User: How can an antibody grip a site that mixes acidic and basic side chains with exposed prolines and aromatic rings? The target is a ChrR-like cupin domain-containing protein.

Target: MAKPEFEFTPVSSVDFAPCNPHIEGLSEAILARDSDNDSVTRILKFEPGTDTSPNGVLTHDFWEEVFIFEGSFVDQRLGRTFKAGDWATRPPGMEHGPWVSENGAKMFEVRYYTEPTPAERSN

Starting Fv: VH: EVQLVESGAEVKKPGSSVKVSCKASGDTFRVRTLSWVRQAPGQGLEWMGGIIPISGTTNYAQKFQGRVTITADESTSTAYMELSSLRSEDTAVYYCARKTRGEVTFDFGPSLLAVWGQGTTVTVSS VL: QSALTQPASVSGSLGQSVTISCTGSSSDIGRFGYVSWYQQHPGKAPNLMIYDTKRLPGVSNRFSGSKSGNTASLTISGLQAEDEADYYCSSVAPGNQLVFGGGTKLTVL

Predicted starting complex, target first:
Amino acid sequence: MAKPEFEFTPVSSVDFAPCNPHIEGLSEAILARDSDNDSVTRILKFEPGTDTSPNGVLTHDFWEEVFIFEGSFVDQRLGRTFKAGDWATRPPGMEHGPWVSENGAKMFEVRYYTEPTPAERSN
Amino acid sequence: EVQLVESGAEVKKPGSSVKVSCKASGDTFRVRTLSWVRQAPGQGLEWMGGIIPISGTTNYAQKFQGRVTITADESTSTAYMELSSLRSEDTAVYYCARKTRGEVTFDFGPSLLAVWGQGTTVTVSS
Amino acid sequence: QSALTQPASVSGSLGQSVTISCTGSSSDIGRFGYVSWYQQHPGKAPNLMIYDTKRLPGVSNRFSGSKSGNTASLTISGLQAEDEADYYCSSVAPGNQLVFGGGTKLTVL
């Protein structure tokens, strides 16, 4: 099922839900999802004081593109602060995190796989 | 559909190693995580580790760290699991399995092992 | 290393309902945790049936998943002979460590 059409919608109207059982203060709002290819558009939110150290350094099997539009966090592995206006492109297998966000942060993310799945060929 | 075909049964002596293969067909091999899970006779399922084939990035279960090596060959769409220093307790069926669908499980949720190989029986006897 | 506890066995009569429990920590199962359920018949690979509370396509509606507090439950209604199998819950522990419960053998009487 492809992502639906959505016109401009205020971020204040979306509902956040906890998205990681190991990280207190981490939540997401799923804005659009393609269930056939598993692509997702979401907002990820860090509450003030969020620390992702319990997950350690992460990798993913999908591409992830990120734009920070509010707040900041410190990357503990890199020893660097990233803030609103910064962006990242993460290929599969790229190491990232853990992060600490003293004052909170919000970022816009798109996740996707670059090749068609067998489901696309059988549908 | 995705199919996973594993290599044939193996009989090994203690102290040797075994390398089991898992060939994927009907799907894009390199972009989804592939895991190895074993099951000793009469016992439960035990996750050994996984690999992201396109990058070669691995994550191993703590119990198997140092003894297990998981690799992938994109040119043949084949993953491998090698277990070294075999003991009789390593007698088990070894499954490969992969994620082909995931809701909210991308980063921080459970891996969903939707497609399984038929299993490879490895017997370690003196 | 497993944080998920299942009863070793459960039994039920044809046509009745049974429930298999899977208990873990609040970080594994609680409000934020996701639990998957696998069915395994003798000599066969495990078969993913339920993730969180959602059935996979082709899984009978006699199978349902639920959770409350630190316990996930698999309920099988209208018990049939082919339901006799081993059942595993699964979750992800910190460090992206996939874990399975110890398994529950269901006997149909």

Reply: It must cover nonpolar surfaces while finding partners for any charges it buries. All structures and binding effects here are predictions and may be mistaken. Numbering is sequential along each chain; antibody residues are labelled heavy or light, and the rest are the target's.

User: Heavy Arg30 has no steady contact, heavy Arg32 pairs with Asp38 and rests on Tyr113, and heavy Phe106 grazes Arg33 and Arg111. Is complex formation favoured or disfavoured by heavy Arg30Lys/Arg32Tyr/Phe106Gly?

Reply: Favoured, in the prediction, making this the current lead. In a shifted pose, heavy Tyr32 lies against Tyr113, Thr117 and Pro118, and the heavy Gly106 backbone hydrogen-bonds to Glu28 and Arg111. Together these may outweigh the lost salt bridge.

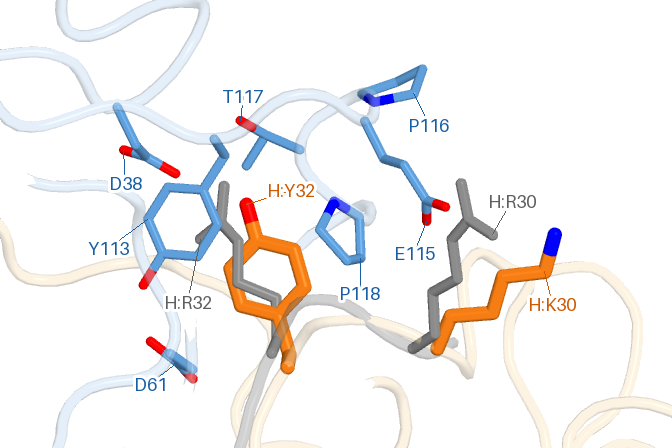
Heavy Arg32Tyr/Arg30Lys near Asp38, Tyr113 and Glu115, with old side chains gray, new ones orange and target residues blue. The close-ups each come from a single predicted structure, whose polar contacts are dashed; the description keeps to bonds found in a majority of the models.

User: Heavy Thr105 contacts Ile30 and Arg33. Light Phe32 meets Pro18, light Gly58 grazes Ser122, and light Pro94 meets His22. Can I order heavy Thr105Ile with light Phe32Tyr/Gly58Leu/Pro94Gly without losing binding?

Reply: No, predicted binding drops. Light Tyr32 adds Pro21, but heavy Ile105 and light Gly94 lose their contacts, which probably costs more.

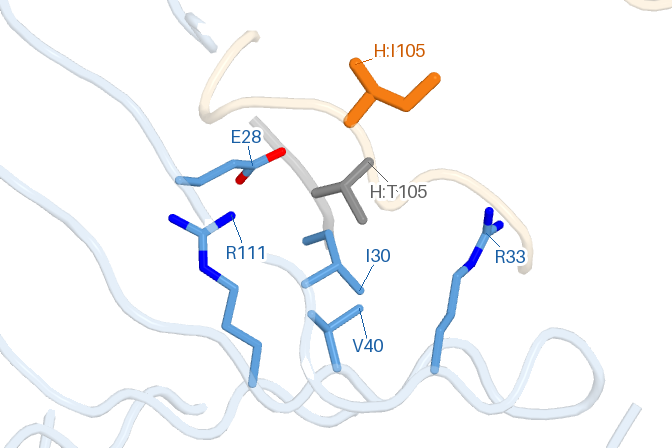
Heavy Thr105Ile near Ile30 and Arg33.

User: Heavy Pro110 has no steady partner, and light Arg31 pairs with Glu24. Does heavy Pro110Trp with light Arg31Lys give the target a stronger partner?

Reply: Yes, a stronger one as modelled, and it becomes the current lead. Heavy Trp110 only brushes Asp61, the light Lys31 backbone bonds to His22, and heavy Lys99 switches from Asp61 to Asp38. The gain may come from the shifted pose.

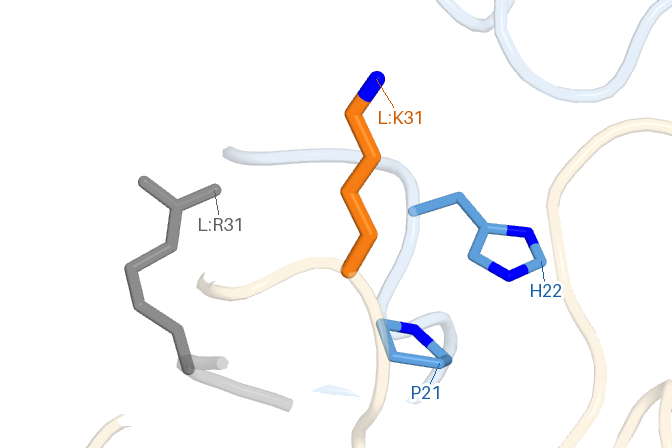
Light Arg31Lys near Pro21 and His22, with the old binder overlaid on the new pose.

User: Heavy Glu103 grazes Arg33, while heavy Gly109 and light Ile29 lack steady contacts. Is heavy Glu103Phe/Gly109Ser with light Ile29Val predicted to bind more strongly?

Reply: No, it is predicted to bind more weakly. Heavy Ser109 gains a hydrogen bond to Asp61, heavy Thr33 loses one, and heavy Lys99 returns there from Asp38. These trades don't clearly explain the drop.

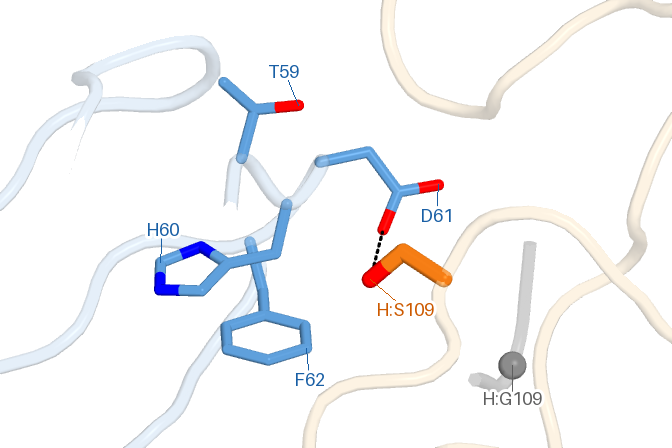
Heavy Gly109Ser near His60 and Asp61, with the old binder overlaid on the new pose.

User: Heavy Val31 rests on Tyr113 and heavy Ile52 on Asp61. Does heavy Val31Ile/Ile52Arg weaken the interaction?

Reply: Yes, the predicted interaction weakens greatly, with no reliable pose. Arginine might seem suited to Asp61, but either larger side chain could crowd the interface.

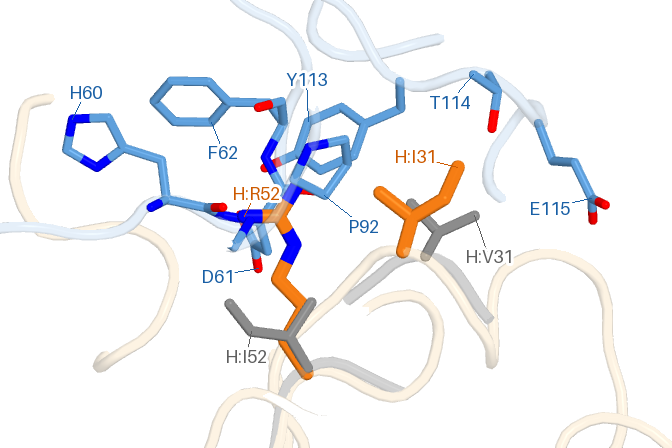
Heavy Ile52Arg/Val31Ile near Asp61 and Tyr113, overlaid on the earlier pose.

User: Several contacts are faint: heavy Ser55 with Pro92 and Gly93, heavy Thr100 with Asp38, heavy Gly106 with Phe62 and Arg111, and light Ala93 with His22. Does heavy Ser55Leu/Thr100Asn/Gly106Trp with light Ala93Gln favour complex formation?

Reply: It is computed to be strongly disfavoured, and the pose becomes uncertain. Tryptophan may not fit where glycine sat, though no mutation is isolated.

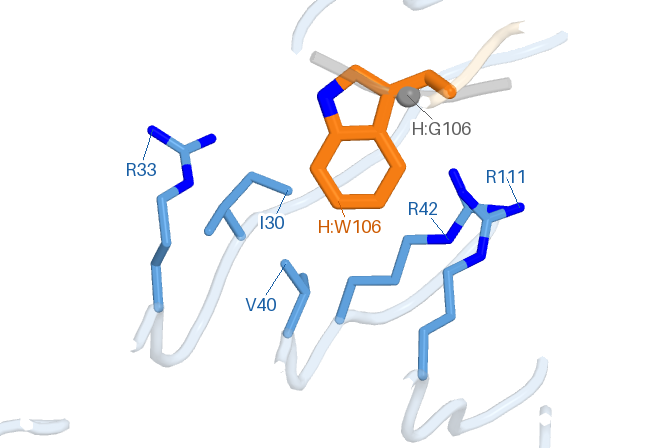
Heavy Gly106Trp near Arg33, Arg42 and Arg111.

User: Heavy Trp110 brushes Asp61, and heavy Ala114 has no steady contact. Can I order heavy Trp110Asp/Ala114Gly without worrying about binding?

Reply: No, binding is expected to fall. Heavy Asp110 places a negative charge beside Asp61, suggesting repulsion.

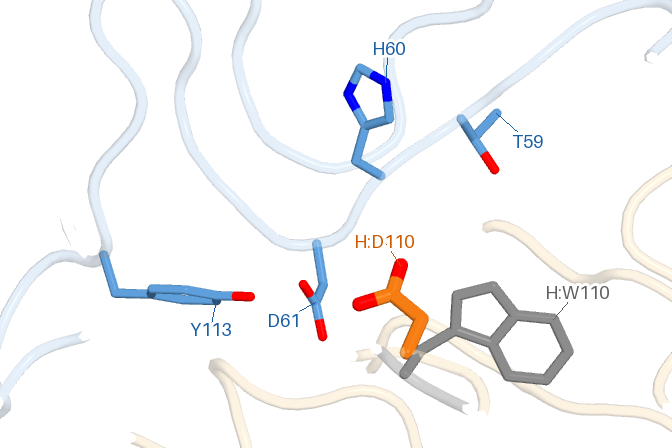
Heavy Trp110Asp near Asp61 and Tyr113.

User: Heavy Lys99 pairs with Asp38 and heavy Asp107 with Arg111. Heavy Gly26 lacks a steady partner, and light Gly95 skims Pro54 and Asn55. Does heavy Gly26Lys/Lys99Thr/Asp107Glu with light Gly95Thr make a stronger partner?

Reply: No, a far weaker one in the prediction, without a dependable pose. Threonine cannot form a salt bridge, and glutamate's extra length may misplace the charge facing Arg111.

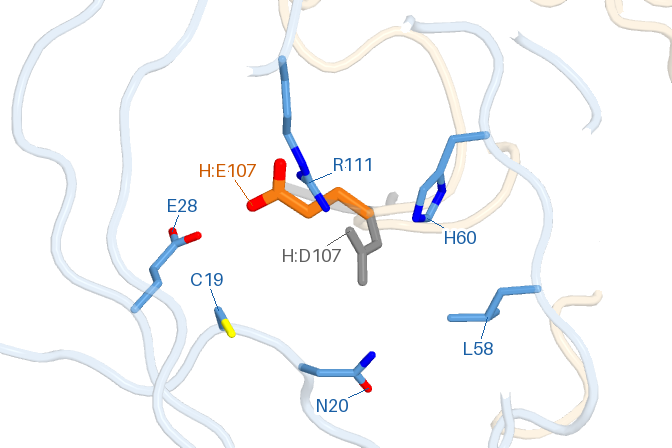
Heavy Asp107Glu near Leu58 and Arg111, overlaid on the earlier pose.

User: Heavy Lys30 and light Ile29 lack steady contacts, and light Gly95 still skims Pro54 and Asn55. Is heavy Lys30Arg with light Ile29Val/Gly95Asn predicted to bind more strongly?

Reply: Yes, predicted binding improves, and this candidate becomes the current lead. The restored heavy Arg30 lies on Pro116 and pairs with Glu120, while light Asn95 hydrogen-bonds to the backbones of Asn55 and Val57. Both plausibly help; light Val29 makes no steady contact.

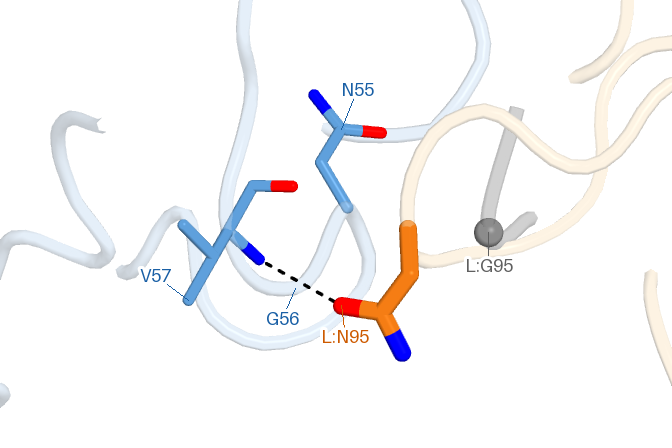
Light Gly95Asn near Asn55, Gly56 and Val57.

User: Heavy Ile54 sits on Pro92, heavy Thr100 grazes Asp38, and heavy Arg101 bonds to the Asp36 backbone. Does heavy Ile54Leu/Thr100Leu/Arg101Ser weaken the interaction?

Reply: Yes, the modelled interaction weakens. Heavy Leu54 scarcely reaches Pro92, heavy Leu100 finds no partner, and heavy Ser101 only brushes Asp38. Looser packing and the lost Asp36 bond are likely causes.

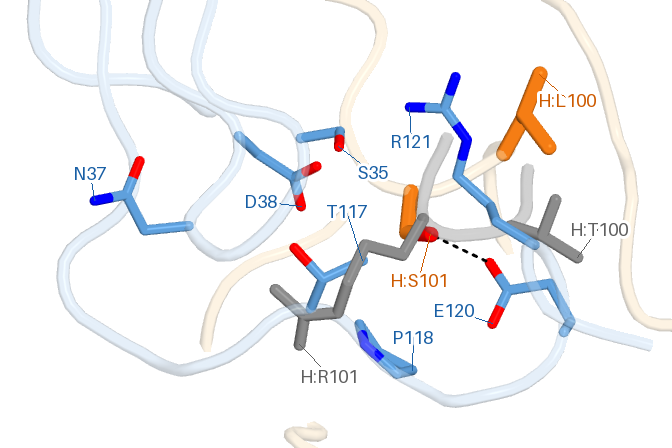
Heavy Arg101Ser/Thr100Leu near Ser35, Asp38 and Glu120.

User: Heavy Ile52 contacts Asp61 and Pro92, heavy Arg101 holds Asp36, light Tyr34 covers Pro21, and the light Val92 backbone bonds to His22. Is complex formation favoured by heavy Ile52Gly/Arg101His with light Tyr34Leu/Val92Ile?

Reply: No, it is predicted to be heavily disfavoured, with no trustworthy pose. Shrinking several contacting side chains together probably removes too much packing.

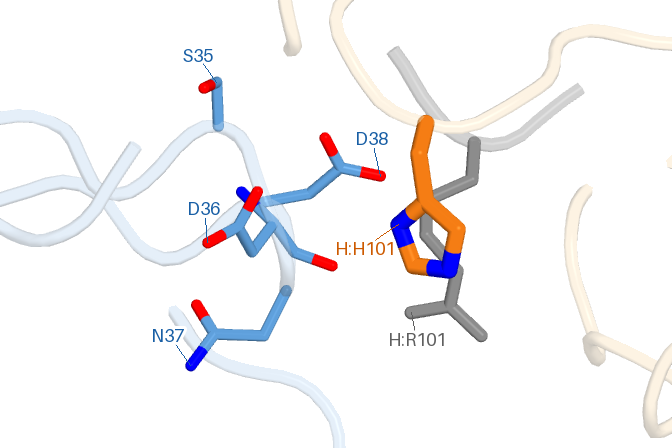
Heavy Arg101His near Asp36 and Asp38.

User: Heavy Thr105 hydrogen-bonds to Arg33 and touches Val40, while heavy Ser111 has no steady contact. Can I order heavy Thr105Val/Ser111Val and keep binding?

Reply: No, expect weaker binding. Heavy Val105 nestles against Asp38, Val40 and Phe62 but has no hydroxyl for Arg33, and light Asn95 loses its backbone partners. Those lost hydrogen bonds may account for it.

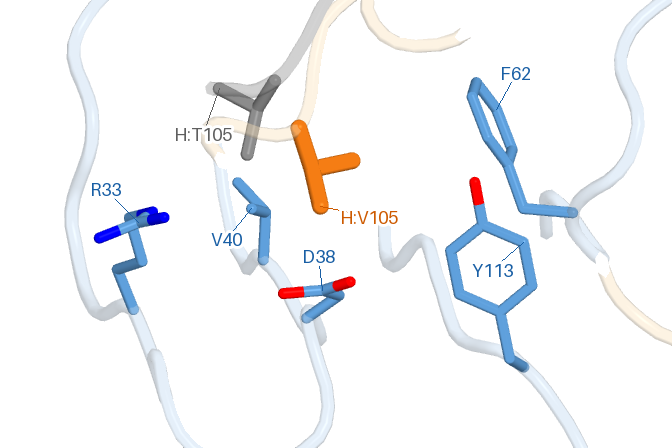
Heavy Thr105Val near Arg33, Val40 and Phe62.

User: Heavy Thr57 touches Gly93, the heavy Gly102 and Glu103 backbones bond to Asp38 and Arg33 respectively, and heavy Thr105 also bonds to Arg33. Does heavy Thr57Asn/Gly102Lys/Glu103Gln/Thr105Asp give a stronger partner than the current lead?

Reply: No, a much weaker one as computed. The backbone bonds survive, and heavy Asp105 pairs with Arg33 but also approaches Glu28. That repulsion and a shifted pose, in which heavy Arg101 loses its Asp36 bond, may contribute.

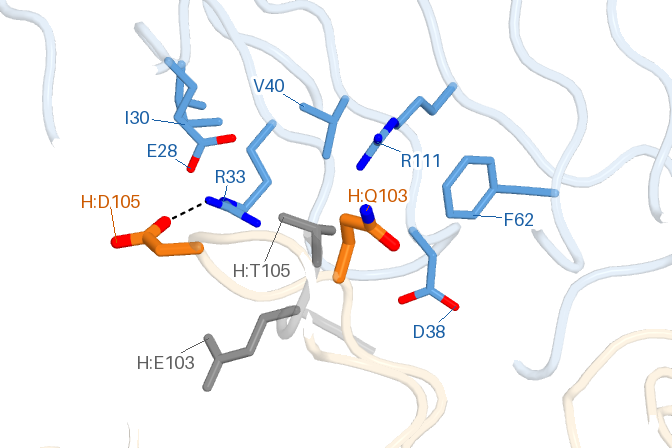
Heavy Glu103Gln/Thr105Asp near Glu28 and Arg33, with the old binder overlaid on the new pose.

User: Heavy Glu103 bonds to Arg33 through its backbone, heavy Val104 and Gly109 lack steady contacts, and light Gly33 skims Pro21 and His22. Is heavy Glu103Phe/Val104Ser/Gly109Ser with light Gly33Leu predicted to bind more strongly?

Reply: Yes, modelled binding strengthens, making this the current lead. Light Leu33 covers Asn20, Pro21 and His22, and heavy Ser109 hydrogen-bonds to Asp61's side chain and backbone. Heavy Glu103Phe/Gly109Ser also appeared in a losing candidate, so the leucine packing may make the difference, although heavy Ser104, the background and the pose differ too.

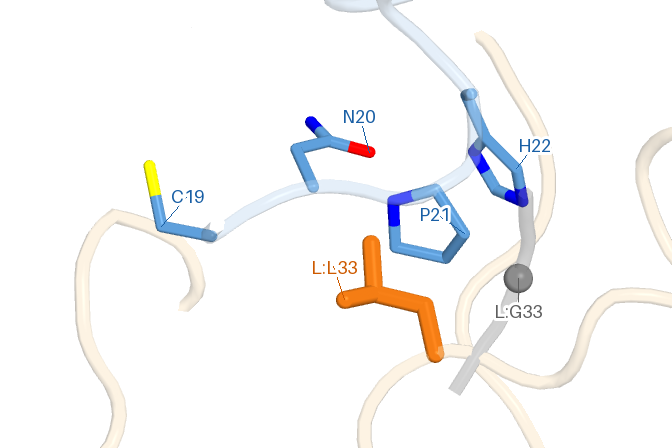
Light Gly33Leu near Asn20, Pro21 and His22.

User: Which candidate is best overall, and what does this target want?

Reply: That last one, predicted to bind far better than the start. It carries heavy Arg32Tyr/Glu103Phe/Val104Ser/Phe106Gly/Gly109Ser/Pro110Trp and light Ile29Val/Arg31Lys/Gly33Leu/Gly95Asn.

Final Fv: VH: EVQLVESGAEVKKPGSSVKVSCKASGDTFRVYTLSWVRQAPGQGLEWMGGIIPISGTTNYAQKFQGRVTITADESTSTAYMELSSLRSEDTAVYYCARKTRGFSTGDFSWSLLAVWGQGTTVTVSS VL: QSALTQPASVSGSLGQSVTISCTGSSSDVGKFLYVSWYQQHPGKAPNLMIYDTKRLPGVSNRFSGSKSGNTASLTISGLQAEDEADYYCSSVAPNNQLVFGGGTKLTVL

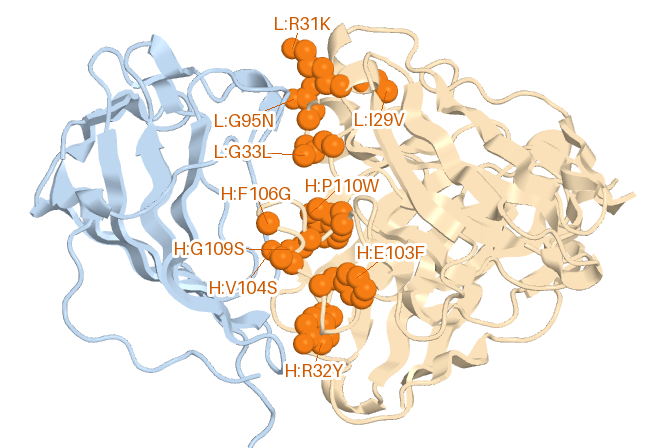
The final complex, with the target pale blue, the binder pale orange and side chains that differ from the start as orange spheres.

Most mutations came in groups, so individual preferences are inferred. The predictions favour complementary charges: heavy Arg30 with Glu120, heavy Lys99 with Asp61, heavy Arg101 with Glu115, and heavy Asp107 with Arg111. They favour nonpolar or aromatic packing from heavy Val31 and Tyr32 on Tyr113, heavy Ile52 on His60, heavy Ile54 on Pro92, and light Leu33 around Pro21. Small polar residues suit the hydrogen-bonding positions, with heavy Thr33 and Ser109 at Asp61 and light Asn95 along the backbone near Pro54.

They argue against new acids beside Asp61 or Glu28, bulk at heavy position 106, and replacing heavy Ile52, Arg101 or Thr105.